Design review of a minibinder against a DUF4287 domain-containing protein

The binder covered a mostly helical patch of a DUF4287 domain-containing protein from a Chloroflexota bacterium, a surface of nonpolar side chains bordered by polar and charged ones. All structures came from modelling, and every effect on binding was predicted by scoring those modelled interfaces, with nothing measured.

Target sequence, possibly one domain of the full protein: MQVPDPVKDIESMIANLPTRTGRSLDEWVALVDVAGLDKHRAITTFLTSEHGMTGGYANLIALTVLRSPALADHQDPVDMIYAGKNAGLRPLHDAVIGAVSDFGPVESAPKKAWVSLRRSKQFAMVGPGTRGRLDVCLNLPDLPLGGRMEEMTGMASRRVRLSSMEEVDDELVGWLRAAYDRS

Starting binder, 71 residues: SLSKSPEFFLKINGVRIYYADIIKTALEEDADPSLFLRPFSGYTDEQLIEYFKKQGFTDEQIEKVLEERRR

This is the structural model for those sequences.
């Protein structure tokens, strides 16, 4: 008698779009994009009047489409981190991830603006920083400050800022390995 | 606090669409947010205010959320 999980109910509505409306969410997003519609009322009117959709599904589709214009592209969360002005940092990010992947088991947990690298706990964070640089943040509070090893507060204790592929070097990998071994 | 369980989002083809963002869009477009408010039906007013303040809603937007929940 308990109400089903409301989040699963919404996910079920979206999964049922092909059966209930004739098109998947991705297909509806593409059709709305081709129609050039970017306002809620215009989208719902289009769906109800031209495609015979009930108001509930039209509202669901319109709100979802307006919030996620890239939905039809099936975006990788890491791709979203490195969209736009940060796109040039993606090769540098991938080089850091590649180096870490050689250490052994690593869980990569993308967040909205960075990737958390974890074993039993987070040992590093990698994401866009300021002025076109990549931040590699580490939990190594015992390491001396100096050079490119900076103090930070918050979710990590140390930060290294990278501007080029050459800076993904044995020193950086050693720091990442030390953080990895301690996690 | 309910903040940790409430990363309410749709994960569709690998894309995360957060409920708070959908609700905010509905309020801005004067559209019905009620479907996406259903997971919050057990929240007190204080819990709702705290949750949506954390999501960056204005006081006016939070007042609208409270009104919609009361329907």
């Amino acid at each position: 008698m308990q109400v089903p999980d409301p989040v699963k109910d919404i996910e079920s509505m979206i999964a049922n779009l092909p059966t209930r409306t004739g098109r998947s969410l991705d297909e509806w997003v593409a059709l709305v994009d081709v129609a050039g519609l970017d306002k809620h009322r215009a989208i719902t009117t289009f769906l109800t009047s031209e495609h015979g959709m009930t108001g509930g599904y039209a509202n669901l589709i319109a709100l979802t489409v307006l919030r996620s214009p890239a939905l039809a592209d099936h975006q990788d969360p890491v791709d979203m981190i490195y969209a736009g002005k940060n796109a040039g940092l993606r090769p540098l990010h991938d080089a850091v991830i590649g180096a870490v992947s050689d250490f052994g088991p690593v869980e990569s947990a993308p967040k909205k603006a960075w990737v958390s690298l974890r074993r039993s706990k987070q040992f590093a964070m990698v994401g866009p920083g300021t002025r076109g640089r990549l931040d590699v943040c580490l939990n190594l509070p015992d390491l001396p400050l100096g050079g490119r090893m900076e103090e930070m507060t918050g979710m990590a204790s140390r930060r290294v800022r990278l501007s080029s592929m050459e800076e993904v070097d044995d020193e950086l990998v050693g720091w990442l390995r030390a953080a990895y071994d301690r996690s | 606090s309910l903040s940790k369980s409430p990363e309410f989002f749709l994960k569709i083809n690998g894309v995360r669409i957060y409920y708070a963002d959908i609700i905010k869009t509905a309020l801005e477009e004067d559209a019905d947010p009620s479907l996406f408010l259903r997971p919050f039906s057990g929240y007190t007013d204080e819990q709702l205010i705290e949750y949506f303040k954390k999501q960056g809603f204005t006081d006016e937007q939070i007042e609208k959320v409270l009104e919609e929940r009361r329907r």

At the start, the binder's first two helices lay over the target's Pro6, Val7, Ile10, Met13, His40, Leu60, Leu63, Leu66 and Arg67. Its two strands reached the target's Ile14, Leu25, Arg67 and Ser68. Each variant carried one swap in the binder and was compared with the parent, meaning the best design up to that point.

1. Changing isoleucine 12 to leucine, in the first strand, raised predicted affinity. Ile12 had touched only the target's Leu25, whereas Leu12 also packed against Asp26 and Val29. Leucine branches one carbon farther from the backbone, which probably let it spread across more of this helical surface. The binder also shifted, bringing its Leu2 against the target's Gln122, Asn139 and Ala156, so the gain may not have been entirely local. This variant became the parent.

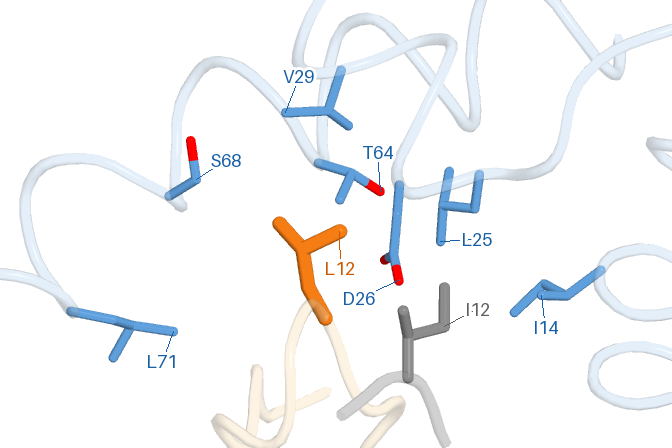
Isoleucine 12 to leucine near the target's Leu25, Asp26 and Val29, with the old side chain in gray, the new one in orange and target residues in blue. In every panel, a dashed line is a polar contact in that particular model; the discussion ignores those that don't recur across predictions.

2. The swap of phenylalanine 9 to isoleucine, also in the first strand, was computed to be unfavorable. Neither side chain kept a steady contact with the target. Elsewhere, the binder's Leu2 left Gln122 and Asn139 and its Glu7 left Lys111, while its Asp21 gained a backbone hydrogen bond to Arg67 and its Lys54 met Trp114. These scattered changes gave no clear explanation, though the ring may have supported the binder's own fold. Phe9 stayed.

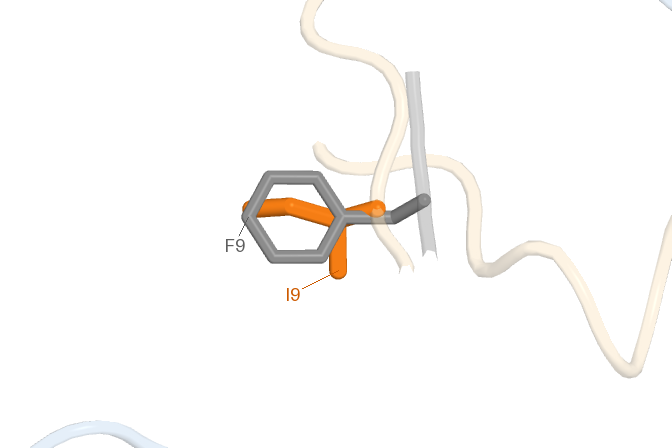
Phenylalanine 9 to isoleucine, with no target residue near enough to be drawn.

3. With lysine 11 changed to methionine, the design ranked about level with the parent. Both side chains only grazed the target's Leu25 from the first strand, so trading a charge for a nonpolar group probably buried little new surface. The binder's Leu12 picked up the target's Thr64, and its Arg16 lost a hydrogen bond to the backbone of the target's Pro110. The swap was not kept.

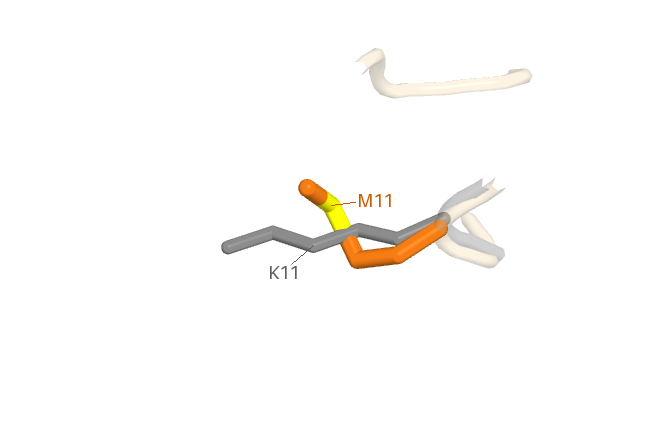
Lysine 11 to methionine, shown without target residues because none lay close enough.

4. Predicted affinity was essentially unchanged by swapping leucine 10 to threonine. The smaller, more polar residue still packed against the target's Ile14, perhaps because its methyl group sufficed and its branched shape suited a strand. As the binder moved, its Val15 met the target's Pro69 and its Leu2 lost Gln122, Asn139 and Ala156. That loss came with no net penalty, suggesting the Leu2 contacts were dispensable. The parent kept Leu10.

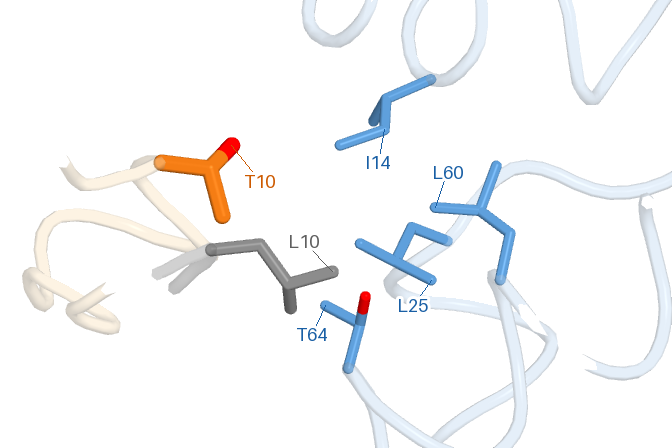
Leucine 10 to threonine beside the target's Ile14, Leu25, Leu60 and Thr64.

5. Swapping arginine 16 to methionine, in the second strand, was predicted to destabilize the complex severely. The variant could not be placed on the target with confidence, so its contacts were unknown. Arg16 had hydrogen bonded to the backbone of the target's Pro110, despite sitting near the like charge of Lys111. Methionine cannot donate such a bond, but variant 3 had also lost it without harm, so the contacts did not explain a drop this large. Arg16 was retained.

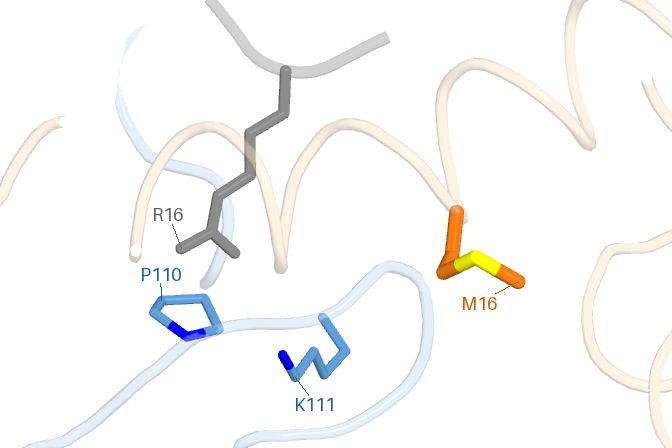
Arginine 16 to methionine near the target's Pro110 and Lys111, with the variant laid onto the parent's pose.

6. The variant changing isoleucine 22 to leucine, in the first helix, ranked higher. In the parent, Ile22 had packed against the target's Leu63 alone; Leu22 held that contact and reached Arg67 too. Leucine generally suits a helix better than isoleucine, and its shape may have fitted better between Leu63 and the arginine's nonpolar stem. The binder settled into a new position in which its Leu12 gained the target's Thr64 and its Leu2 gave up Gln122, Asn139 and Ala156. This variant became the parent, carrying both Leu12 and Leu22.

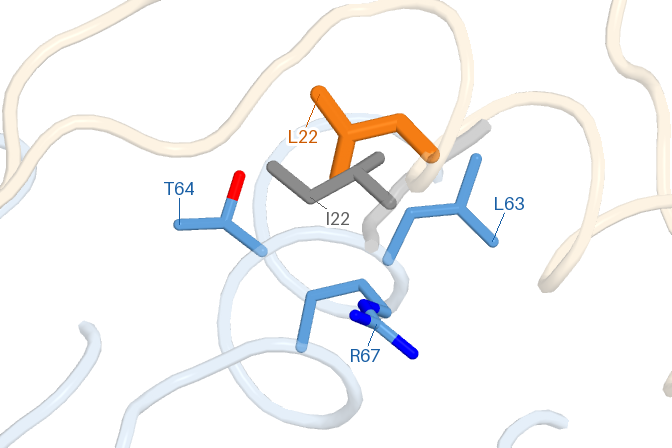
Isoleucine 22 to leucine among the target's Leu63, Thr64 and Arg67.

7. Converting aspartate 30 to glycine, in the loop after the first helix, was computed to be neutral. Neither residue engaged the target steadily, which may be why losing the charge and adding flexibility mattered little. New contacts appeared elsewhere, pairing the binder's Glu7, Asp21 and Tyr51 with the target's Lys111, Lys112 and Trp114, respectively, but brought no net gain. The swap was dropped.

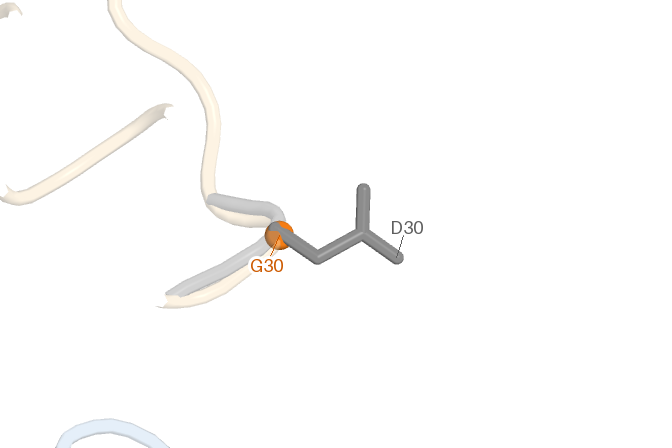
Aspartate 30 to glycine, with the parent laid onto the new pose and no target residue within drawing range.

8. Predicted affinity fell on changing aspartate 32 to tyrosine in the same loop. Both residues hydrogen bonded to the target's Asn59 through their own backbone, and the ring found no additional partner. The binder's Glu7, Arg16 and Asp21 even gained packing on the target's Lys111, Pro77 and Lys112, respectively, so the contacts left the decline unexplained. Aspartate often stabilizes turns and helix starts, and may have done so here, just ahead of the second helix. Asp32 stayed.

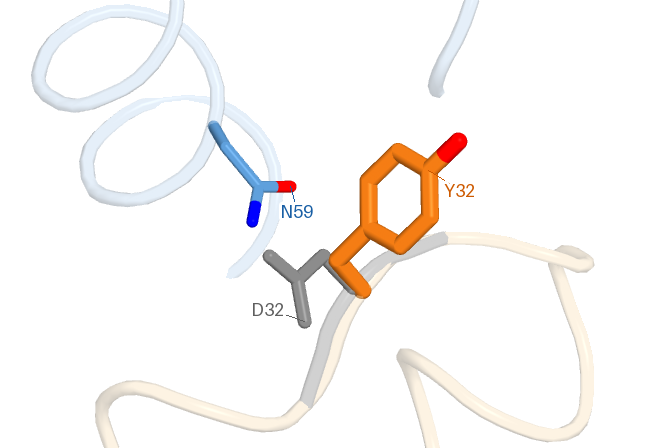
Aspartate 32 to tyrosine next to the target's Asn59, with the parent laid onto the new pose.

9. The swap of arginine 38 to leucine, in the second helix, ranked lower. Arg38 had packed against the target's Pro6, which the shorter leucine scarcely reached. The binder shifted as well, losing the packing of its Leu12 on the target's Thr64 and the backbone hydrogen bond from its Asn13 to the target's Asp26. At this edge of the site, reach seemed to matter more than hydrophobicity. The parent was unchanged.

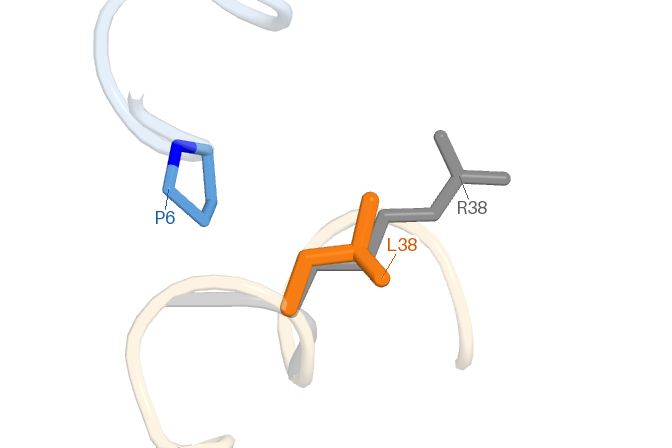
Arginine 38 to leucine alongside the target's Pro6.

10. Trimming phenylalanine 8 to alanine, in the loop before the first strand, was predicted to weaken the complex. The ring had rested on the target's Val7, and alanine made no lasting contact. The binder moved, and its Pro39 came away from the target's Val7 and Ile10. Phe8 therefore appeared both to cover a nonpolar spot and to help seat the second helix, and it was kept.

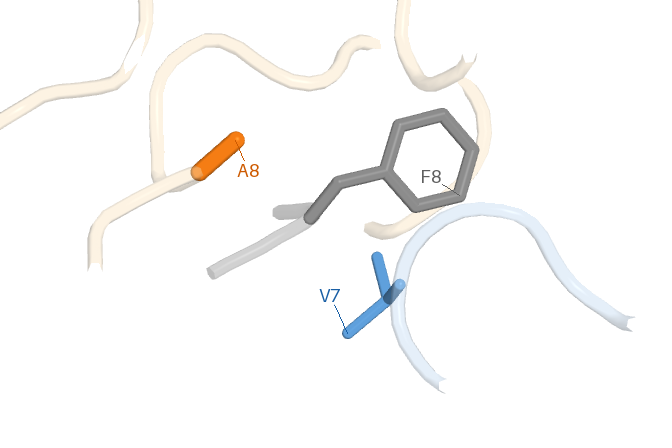
Phenylalanine 8 to alanine beside the target's Val7.

11. Changing isoleucine 17 to glutamate, in the second strand, sent predicted affinity sharply down. Ile17 had packed against the target's Arg67, while the variant yielded no reliable binding arrangement to inspect. A glutamate near an arginine might suggest a salt bridge, but the original contact was nonpolar. Putting a charge in its place probably disrupted that packing or the binder's own fold. Ile17 remained.

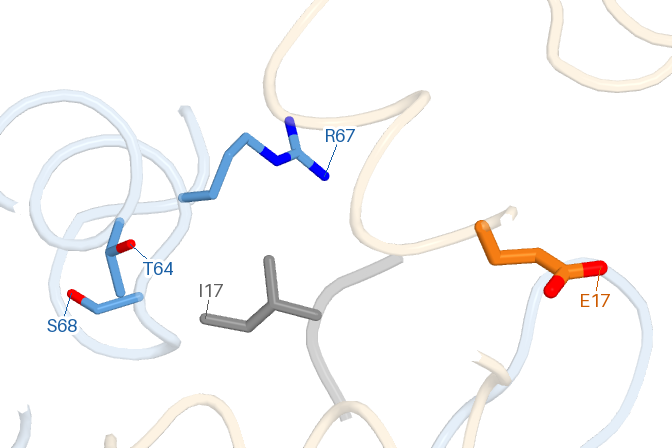
Isoleucine 17 to glutamate near the target's Thr64, Arg67 and Ser68, with the variant laid onto the parent's pose.

12. The variant taking threonine 25 to tryptophan, in the first helix, ranked far below the parent. Thr25 had sat against the target's Leu63 and Leu66, and with tryptophan there the position of the binder became uncertain. Although a large ring can pack well on leucines, the likeliest reading was that the helix lay too close to the target to leave room for one. The swap was discarded.

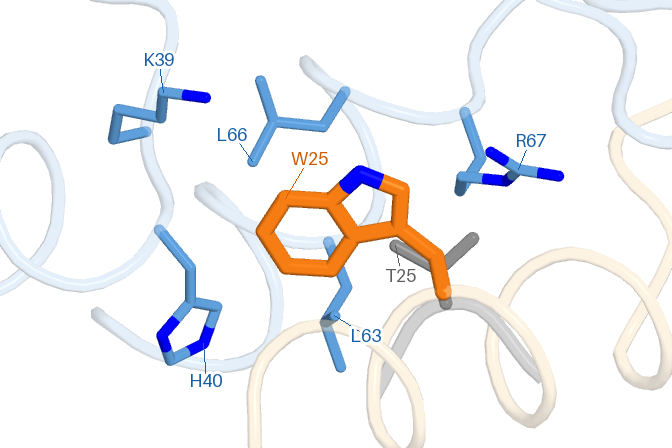
Threonine 25 to tryptophan amid the target's His40, Leu63, Leu66 and Arg67.

13. Returning leucine 12 to isoleucine was computed to be unfavorable. Leu12 had spanned the target's Leu25, Asp26, Val29, Thr64 and Ser68, and isoleucine kept only Leu25. The binder's Glu7 gained packing on the target's Lys111, and its Lys54 met Trp114 and formed a salt bridge with Asp135, but these did not compensate. Together with variant 1, this showed that leucine was preferred here with either residue at position 22, probably for its broader coverage. Leu12 stayed.

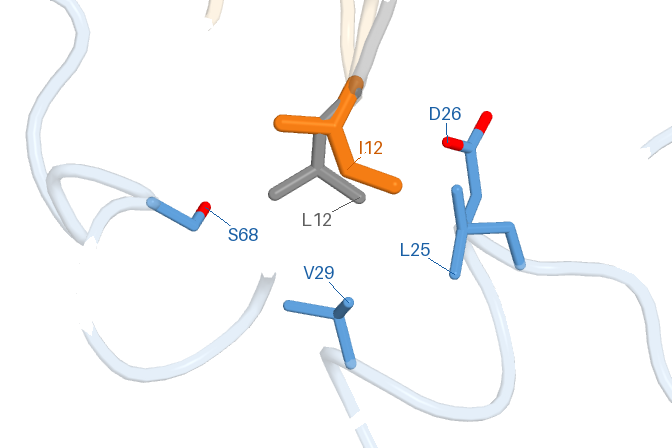
Leucine 12 to isoleucine near the target's Leu25, Asp26, Val29 and Ser68, with the parent laid onto the new pose.

14. Exchanging leucine 27 to isoleucine, in the first helix, left the ranking much as it was. Neither side chain had a steady partner on the target. The same pair of isomers that mattered at positions 12 and 22 seemed interchangeable away from the interface. The parent was retained.

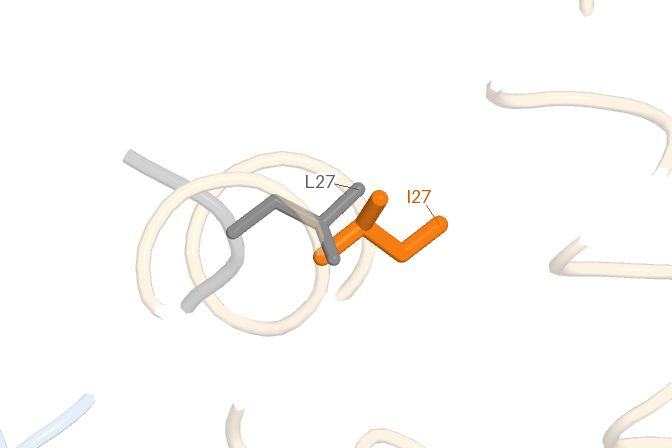
Leucine 27 to isoleucine, with no target residue close enough to appear.

15. Swapping glutamate 29 to leucine, late in the first helix, lowered predicted affinity. Glu29 had packed against the target's His40 and Leu66, whereas leucine held only His40. The binder shifted, and its Arg38 lost the target's Pro6. A longer side chain with a polar tip may have suited this border better, lying along the leucine while presenting its charge to the histidine or to water. The swap was not kept.

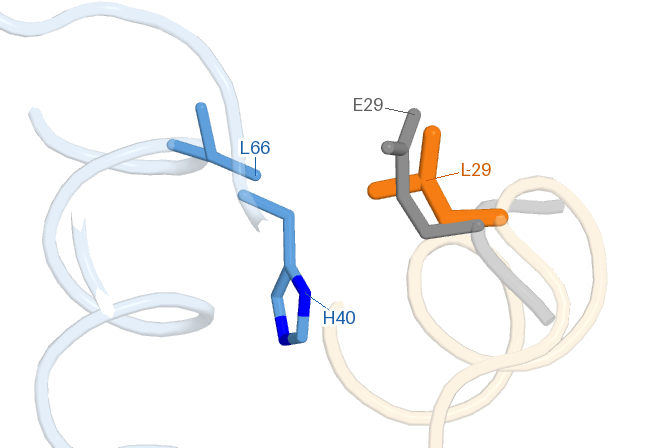
Glutamate 29 to leucine by the target's His40 and Leu66, with the parent laid onto the new pose.

The best design overall was variant 6, which combined isoleucine 12 to leucine with isoleucine 22 to leucine. It ranked far higher than the starting binder, and its interface was predicted with confidence.

Final binder: SLSKSPEFFLKLNGVRIYYADLIKTALEEDADPSLFLRPFSGYTDEQLIEYFKKQGFTDEQIEKVLEERRR

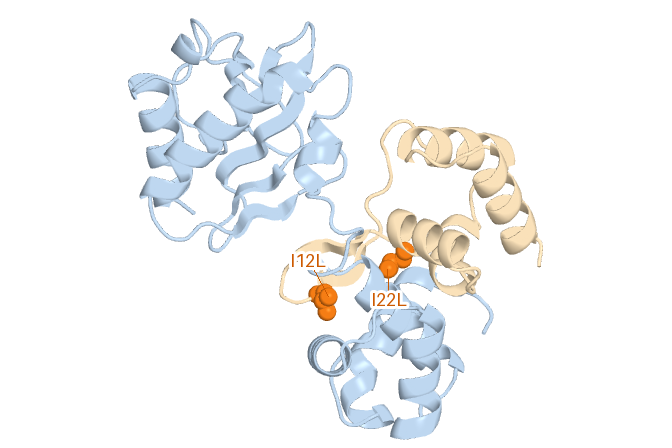
The whole final complex, with the target in pale blue, the binder in pale orange and the changed side chains, Leu12 and Leu22, as orange spheres.

Against this target, the predictions favored closely fitted nonpolar side chains at the center of the interface. The binder did best with leucine at 12, spreading from the target's Leu25 and Val29 to Thr64, and leucine at 22, against Leu63 and Arg67. The models also favored the nonpolar Ile17 on Arg67, the compact Thr25 on Leu63 and Leu66, and the large ring of Phe8 on Val7. The binder's Tyr19, Ala26, Leu35, Phe36 and Pro39 completed the modelled packing around the target's Ile10 and Leu63, although they were never varied.

At the edges, the predictions preferred the long, charged Glu29 and Arg38 to leucine. They also favored keeping the binder's Phe9, Arg16 and Asp32, for reasons the contacts did not reveal. Positions 10, 11, 27 and 30 each tolerated the one swap tried. The changes to avoid most were a negative charge at 17, a bulky ring at 25 and methionine in place of Arg16, each of which brought a large predicted loss.